Researcher: The target is a MafI family immunity protein from Bernardetia, possibly just one domain of it, and the binder is a nanobody.

Target sequence: MIFSRKNETKNLINSIINQAANLGLSNQNIIEVKEFVEYNESGIALELIITQIYEYEIKINKSFYEDVERLAKKFKMEEDNYSFLIELITD

Starting nanobody: QVQLVESGGGLVRTGGSLRLSCAASGSLLRSFALKWYRQAPGLQREWIATIYPSGGTDYASSVEGRFTGSRENEETVYLYLNNLEPEDTAVYYCEVSFRLLKPSYWGQGTQVTVSS

Computed backbone of the complex, before any changes:
Amino acid sequence: MIFSRKNETKNLINSIINQAANLGLSNQNIIEVKEFVEYNESGIALELIITQIYEYEIKINKSFYEDVERLAKKFKMEEDNYSFLIELITD
Amino acid sequence: QVQLVESGGGLVRTGGSLRLSCAASGSLLRSFALKWYRQAPGLQREWIATIYPSGGTDYASSVEGRFTGSRENEETVYLYLNNLEPEDTAVYYCEVSFRLLKPSYWGQGTQVTVSS
Repeated sequence: MIFSRKNETKNLINSIINQAANLGLSNQNIIEVKEFVEYNESGIALELIITQIYEYEIKINKSFYEDVERLAKKFKMEEDNYSFLIELITD
Repeated sequence: QVQLVESGGGLVRTGGSLRLSCAASGSLLRSFALKWYRQAPGLQREWIATIYPSGGTDYASSVEGRFTGSRENEETVYLYLNNLEPEDTAVYYCEVSFRLLKPSYWGQGTQVTVSS
């Protein structure tokens, strides 16, 4: 039996996707990011979420940002590649 | 898993034409721009064209007017190389690059050789 640590990344991206949908990310973007997760391309999925939230100025909360940060660090993204989302936190 | 595969290179005389292909996952081409680069021996890779998801295109000044990029379908982008010159001799690559992720996705390249 494989330990759930390998599934931790998939659980986090799926949680981020659900949160993004509730925050107002478009249905088309949600379909596309889910496809990338299905292809084992969660890094691409995260990039699409970050760039589309920023482009459309979708307001977020601190909990969402912290989840994005945690996953971005697992993908070794440099901090300045996601920290600009702080501007969109409204809680 | 997503993949990028170039094809269509070959040997052609000065003034000739070639059509290069880049095959990629449809999800990738719907979401991200596809870029063409080339690398001549001893030189750095040079950007030459971008084909956007919308079908829009941009070109480097070195190839504008001679090269045309287009989407054939959801999984294939073409680069038409016209009026080829020996200076166009290079390995041609397609790439999907991301603003945030590293590394980008690259194909293995296709050789274009232009003889005088």

How does the starting design sit?

Modeller: It has no reliably predicted pose. All structures and outcomes here are computed, and none comes from a binding experiment. Numbering is sequential along each chain rather than following an antibody scheme. Each mutant is built on the running best and compared with it.

Researcher: Is R99→G, in CDR3, expected to raise or lower affinity?

Modeller: It is expected to lower it. Glycine removes a positive charge and loosens the backbone, but neither design has a dependable pose, so contacts cannot explain the drop.

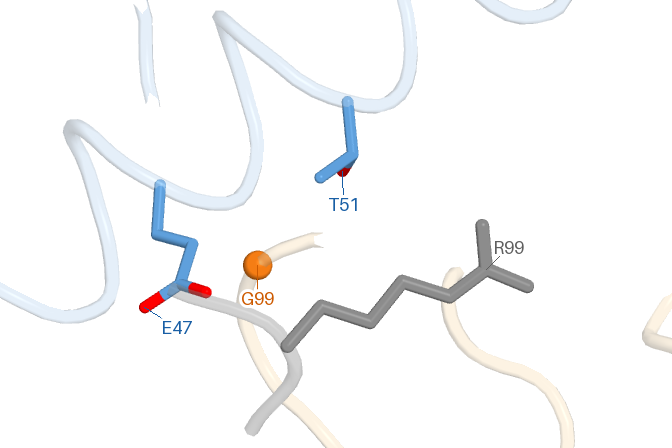
R99→G with target E47 and T51, showing the old side chain in gray, the new in orange and target residues in blue. Throughout, dashed lines are the polar contacts of just the one model drawn; a bond that most other predictions lack is treated as absent in the text.

Researcher: Are S27→H and F32→V, both in CDR1, likely to strengthen binding?

Modeller: No, they probably weaken it. One adds a ring and the other removes one, and the placement stays uncertain.

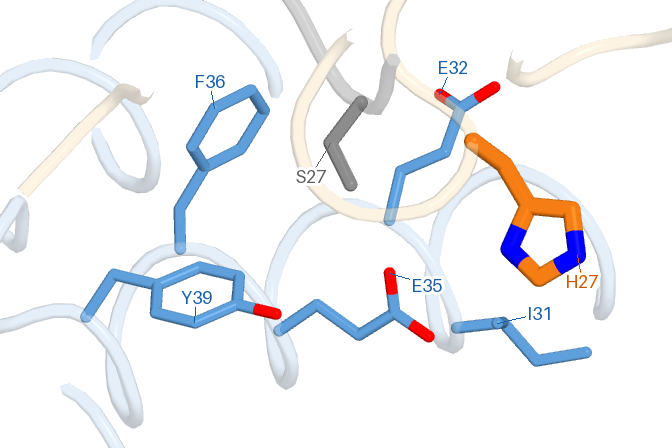
S27→H with target I31, E32, E35, F36 and Y39.

Researcher: Does the CDR3 mutant with F98→D and L100→F outperform the running best?

Modeller: No, it is predicted to underperform. It gains an acid and moves the aromatic ring along the loop. There is still no settled pose, and the two effects cannot be separated.

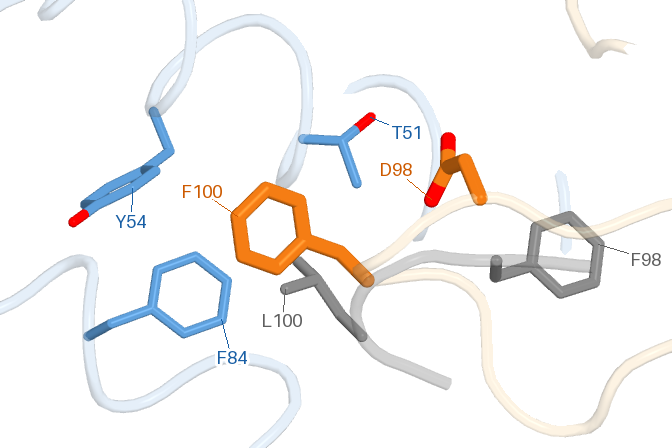
F98→D and L100→F with target T51, Y54 and F84, the old binder laid onto the new pose.

Researcher: Do F98→L and L101→I, in CDR3, reduce the hold on the target?

Modeller: Yes, the modelled hold is reduced. Both positions stay hydrophobic while changing shape, and without a trustworthy pose the reason is unclear.

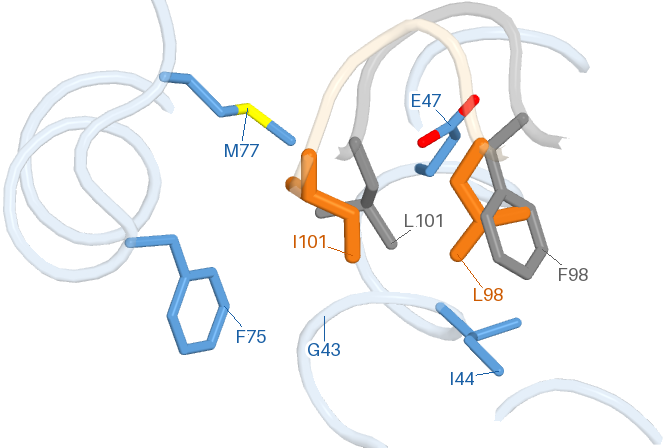
F98→L and L101→I with target G43, I44, E47, F75 and M77.

Researcher: Does P103→R, in CDR3, retain, exceed or fall short of the running best's binding?

Modeller: Its predicted binding far exceeds it, and this becomes the running best. The nanobody now has a confident pose, with CDR1 against target F36 and CDR3 around target I44 and E47. R103 itself only grazes target E41, which hardly explains so large a gain. Removing proline may free the loop to fit, and a positive charge may suit this acidic surface.

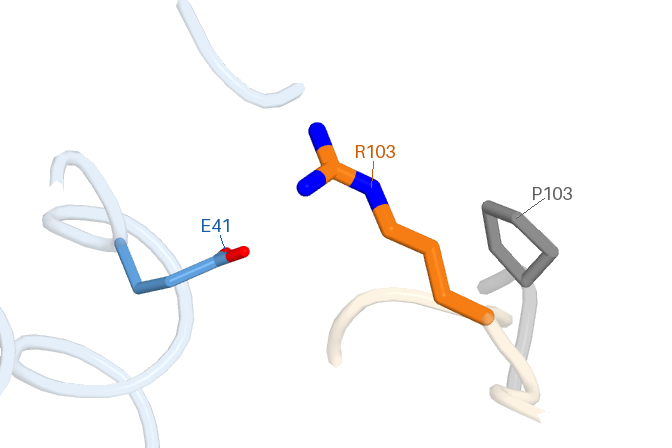
P103→R with target E41.

Researcher: Is F98→H expected to enhance or reduce affinity?

Modeller: It is expected to reduce it sharply. The binder's F98 lies against target I44 and E47, and with histidine the pose becomes uncertain again. A more polar ring may be a poor partner for the nonpolar I44.

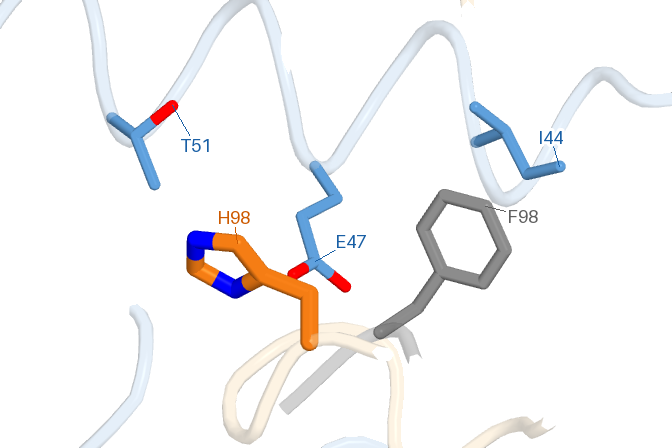
F98→H with target I44, E47 and T51, the mutant laid onto the earlier design's pose.

Researcher: Are F32→W and F98→P likely to strengthen binding?

Modeller: No, they probably weaken it. The binder's F32 rests on target F36, I44 and L48. Tryptophan keeps the first two and hydrogen-bonds to target E47, but leaves L48. P98 only skims target I44 and E47. CDR1 shifts too, gaining a backbone hydrogen bond from S27 to target E35 and losing the bond from S31 to target E32. The lost packing may outweigh the gains, though either substitution could be responsible.

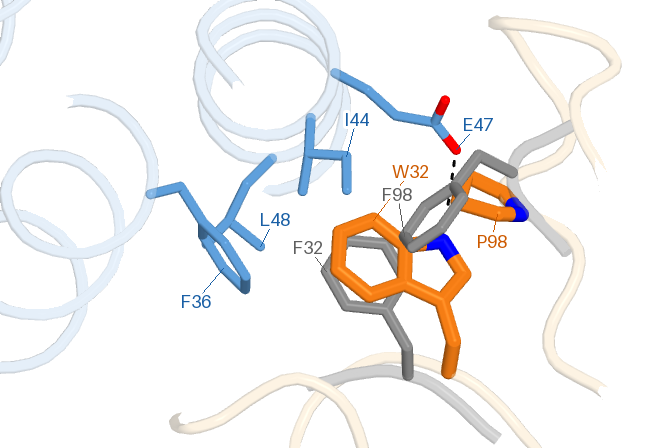
F32→W and F98→P with target F36, I44, E47 and L48.

Researcher: Does the mutant with L28→R in CDR1 and L101→F outperform the running best?

Modeller: No, it is predicted to do far worse. Binder position 28 trades packing on target F36 for a salt bridge with target E35. The binder's L101 nestles among target G43, I44, F75 and M77, while phenylalanine keeps its backbone hydrogen bond to E47 but loses I44 and M77. Both substitutions give up hydrophobic contact, and the new salt bridge apparently does not compensate.

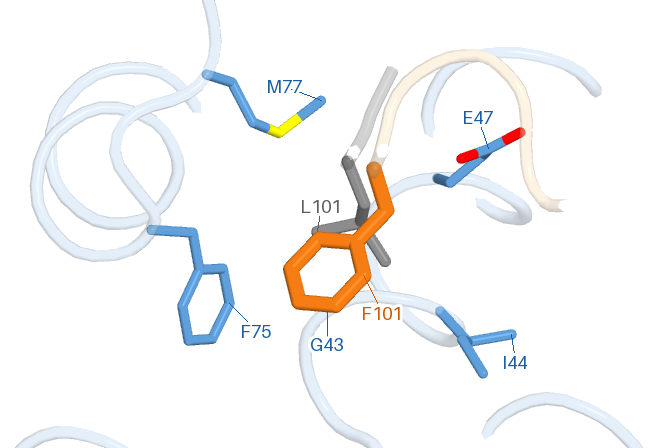
L101→F with target G43, I44, E47, F75 and M77.

Researcher: Do R99→K and L101→H loosen the hold?

Modeller: Yes, the predicted hold is much weaker. K99 keeps arginine's backbone hydrogen bond to target E47. H101 adds a hydrogen bond to that glutamate but loses target F75 and M77, and the binder's F32 comes off target F36. I suspect the polar ring in a greasy pocket, although the lysine may contribute.

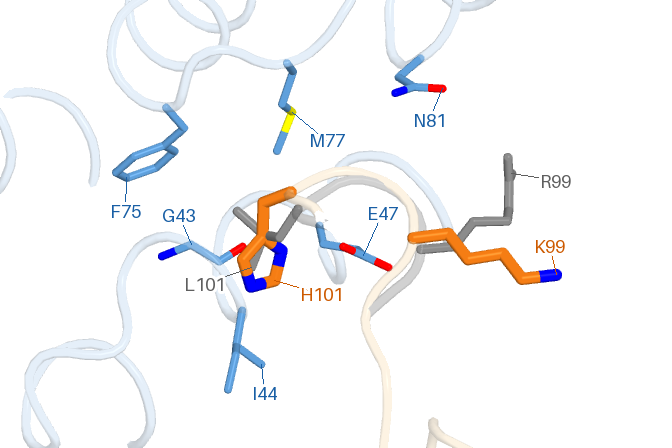
R99→K and L101→H with target G43, I44, E47, F75, M77 and N81.

Researcher: Does F32→I retain, exceed or fall short of the running best's binding?

Modeller: It is predicted to fall short. Isoleucine reaches only target L48, giving up F36 and I44, and the binder's V2 and Y105 lose their hydrogen bonds to target E41. The smaller, branched side chain seems unable to span the patch as phenylalanine does.

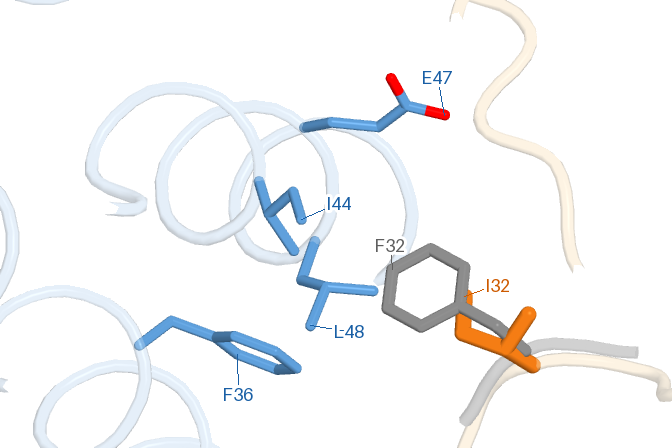
F32→I with target F36, I44, E47 and L48.

Researcher: Are L28→W and L100→Y expected to raise or lower affinity?

Modeller: They are expected to do neither, so the running best stays. W28 keeps target F36, adds E32 and makes a backbone hydrogen bond to E35. Y100 keeps leucine's contacts with target E47, I50, M77 and N81 and adds T51. Meanwhile the binder's F32 loses target I44, and its F98 loses target E47. Both rings find room, but gains and losses may cancel.

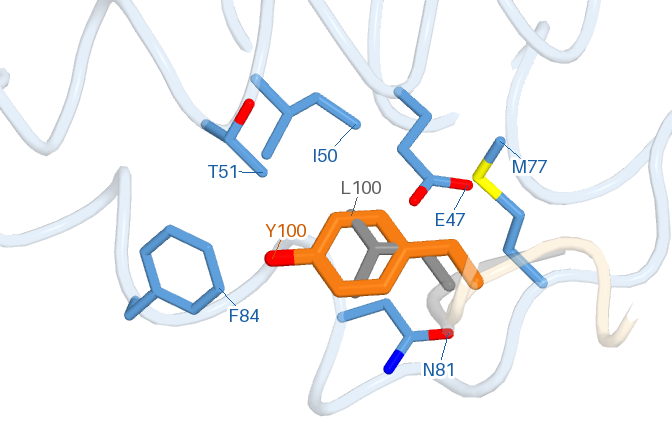
L100→Y with target E47, I50, T51, M77, N81 and F84.

Researcher: Are F98→V and L100→F likely to strengthen binding?

Modeller: Yes, likely, and both are carried into the new running best. V98 still sits on target I44 and E47. F100 keeps all of leucine's contacts and extends to target T51 and F84. The binder's V2 gains target F36 and I44, while its F32 loses target F36 and L48. Fuller packing at position 100 is a plausible reason, but the gain belongs to the pair. The earlier mutant with L100→F also had an aspartate at 98 and lacked R103, so it is no separate test.

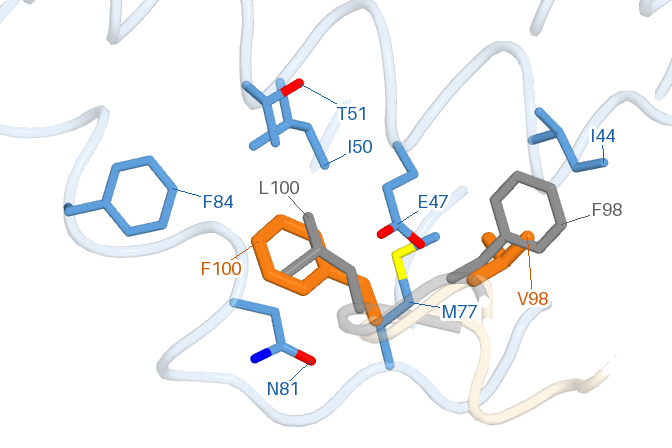
F98→V and L100→F with target I44, E47, I50, T51, M77, N81 and F84.

Researcher: Does the mutant with R99→D and F100→R outperform the running best?

Modeller: No, it is predicted to underperform badly. R100 forms a salt bridge with target E47 but gives up I50, T51 and F84. D99 makes no lasting contact, and the backbone hydrogen bonds from binder positions 99, 100 and 101 to E47 all disappear. Aspartate may be repelled by that glutamate, and arginine may fill the hydrophobic site poorly.

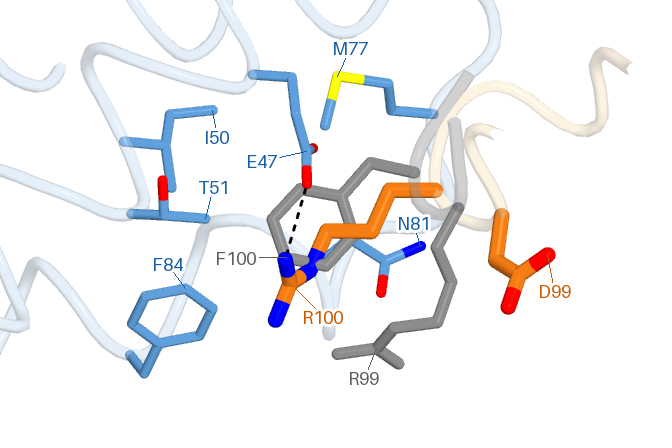
R99→D and F100→R with target E47, I50, T51, M77, N81 and F84.

Researcher: Do R30→Q in CDR1 and Y105→L in CDR3 reduce the hold?

Modeller: No, the modelled hold is about the same, and neither is kept. Q30 loses arginine's salt bridge with target E32 and its packing on Q28. L105 loses tyrosine's hydrogen bond to target E41 and only brushes I44. These polar contacts seem dispensable, perhaps because water competes for them.

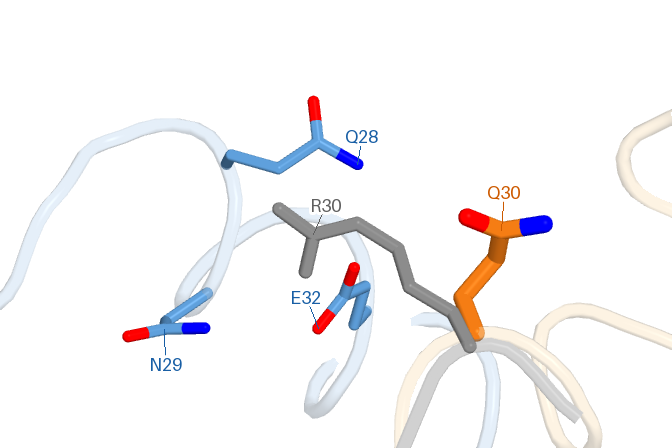
R30→Q with target Q28, N29 and E32.

Researcher: Does S31→A, in CDR1, retain, exceed or fall short of the running best's binding?

Modeller: It is predicted to fall short. Alanine touches target L48 just as serine does, and the only contact lost is the packing of the binder's Y105 on target E41. That leaves the drop largely unexplained.

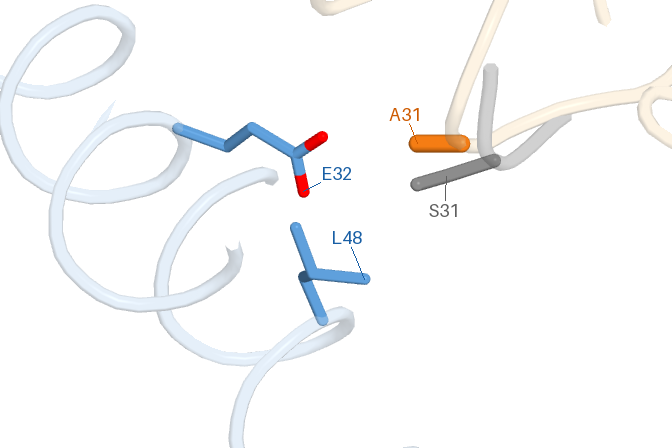
S31→A with target E32 and L48.

Researcher: Is L101→Q expected to enhance or reduce affinity?

Modeller: It is expected to reduce it greatly. Glutamine hydrogen-bonds to the backbone of target G43 and keeps its own backbone bond to E47, but loses I44, F75 and M77. The binder's Q1 and V2 also lose hydrogen bonds to target Y39 and E41. This substitution stands alone, and together with the phenylalanine and histidine mutants it suggests the pocket needs both leucine's shape and its nonpolar character.

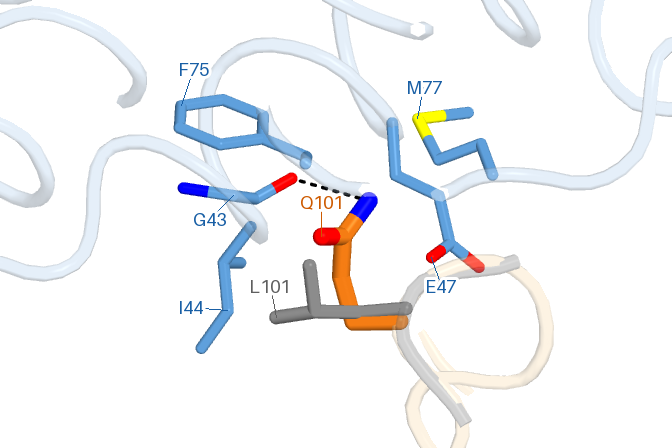
L101→Q with target G43, I44, E47, F75 and M77.

Researcher: Is F100→T likely to strengthen binding?

Modeller: No, it probably weakens it a great deal. Threonine hydrogen-bonds to target E47 in place of the old backbone bond and still touches N81, but loses I50, T51, M77 and F84. A small polar residue apparently leaves too much of this site unfilled.

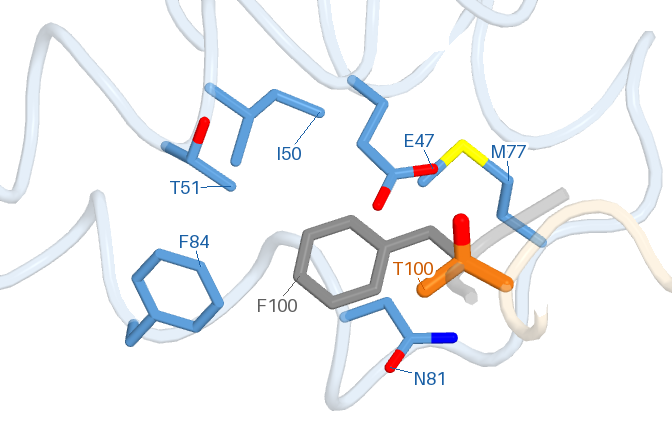
F100→T with target E47, I50, T51, M77, N81 and F84.

Researcher: Which design is best overall?

Modeller: The one carrying F98→V, L100→F and P103→R. It has a confident interface and is predicted to bind far better than the start.

Final nanobody: QVQLVESGGGLVRTGGSLRLSCAASGSLLRSFALKWYRQAPGLQREWIATIYPSGGTDYASSVEGRFTGSRENEETVYLYLNNLEPEDTAVYYCEVSVRFLKRSYWGQGTQVTVSS

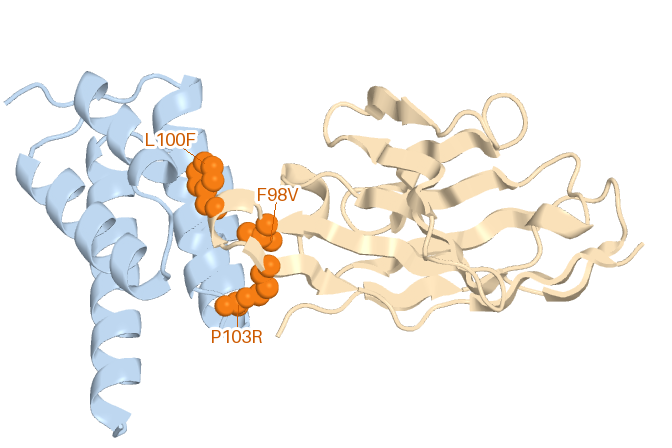
The whole final complex, with the target in pale blue, the binder in pale orange and side chains that differ from the start as orange spheres.

Researcher: What does this target want from a binder?

Modeller: The predictions favor a CDR3 that sets hydrophobic side chains against the target's helices while the backbone of binder residues 99 to 101 hydrogen-bonds to target E47. Position 100 favors a large hydrophobic residue, with phenylalanine reaching target I50, T51, M77 and F84. Position 101 favors leucine among target G43, I44, F75 and M77, and position 98 suits valine or phenylalanine on target I44. Arginine is favored over proline at 103, and in the final design the binder's R103 and K102 form salt bridges with target E41 and E78.

In CDR1, the predictions favor keeping F32 and S31, with a hydrophobic residue at 28 on target F36. The binder's R30 and Y105 appear more replaceable. They disfavor polar residues at 98 and 101, a small polar or charged one at 100, and probably an acid at 99 beside target E47. Above all, they disfavor trading hydrophobic packing for a new hydrogen bond or salt bridge.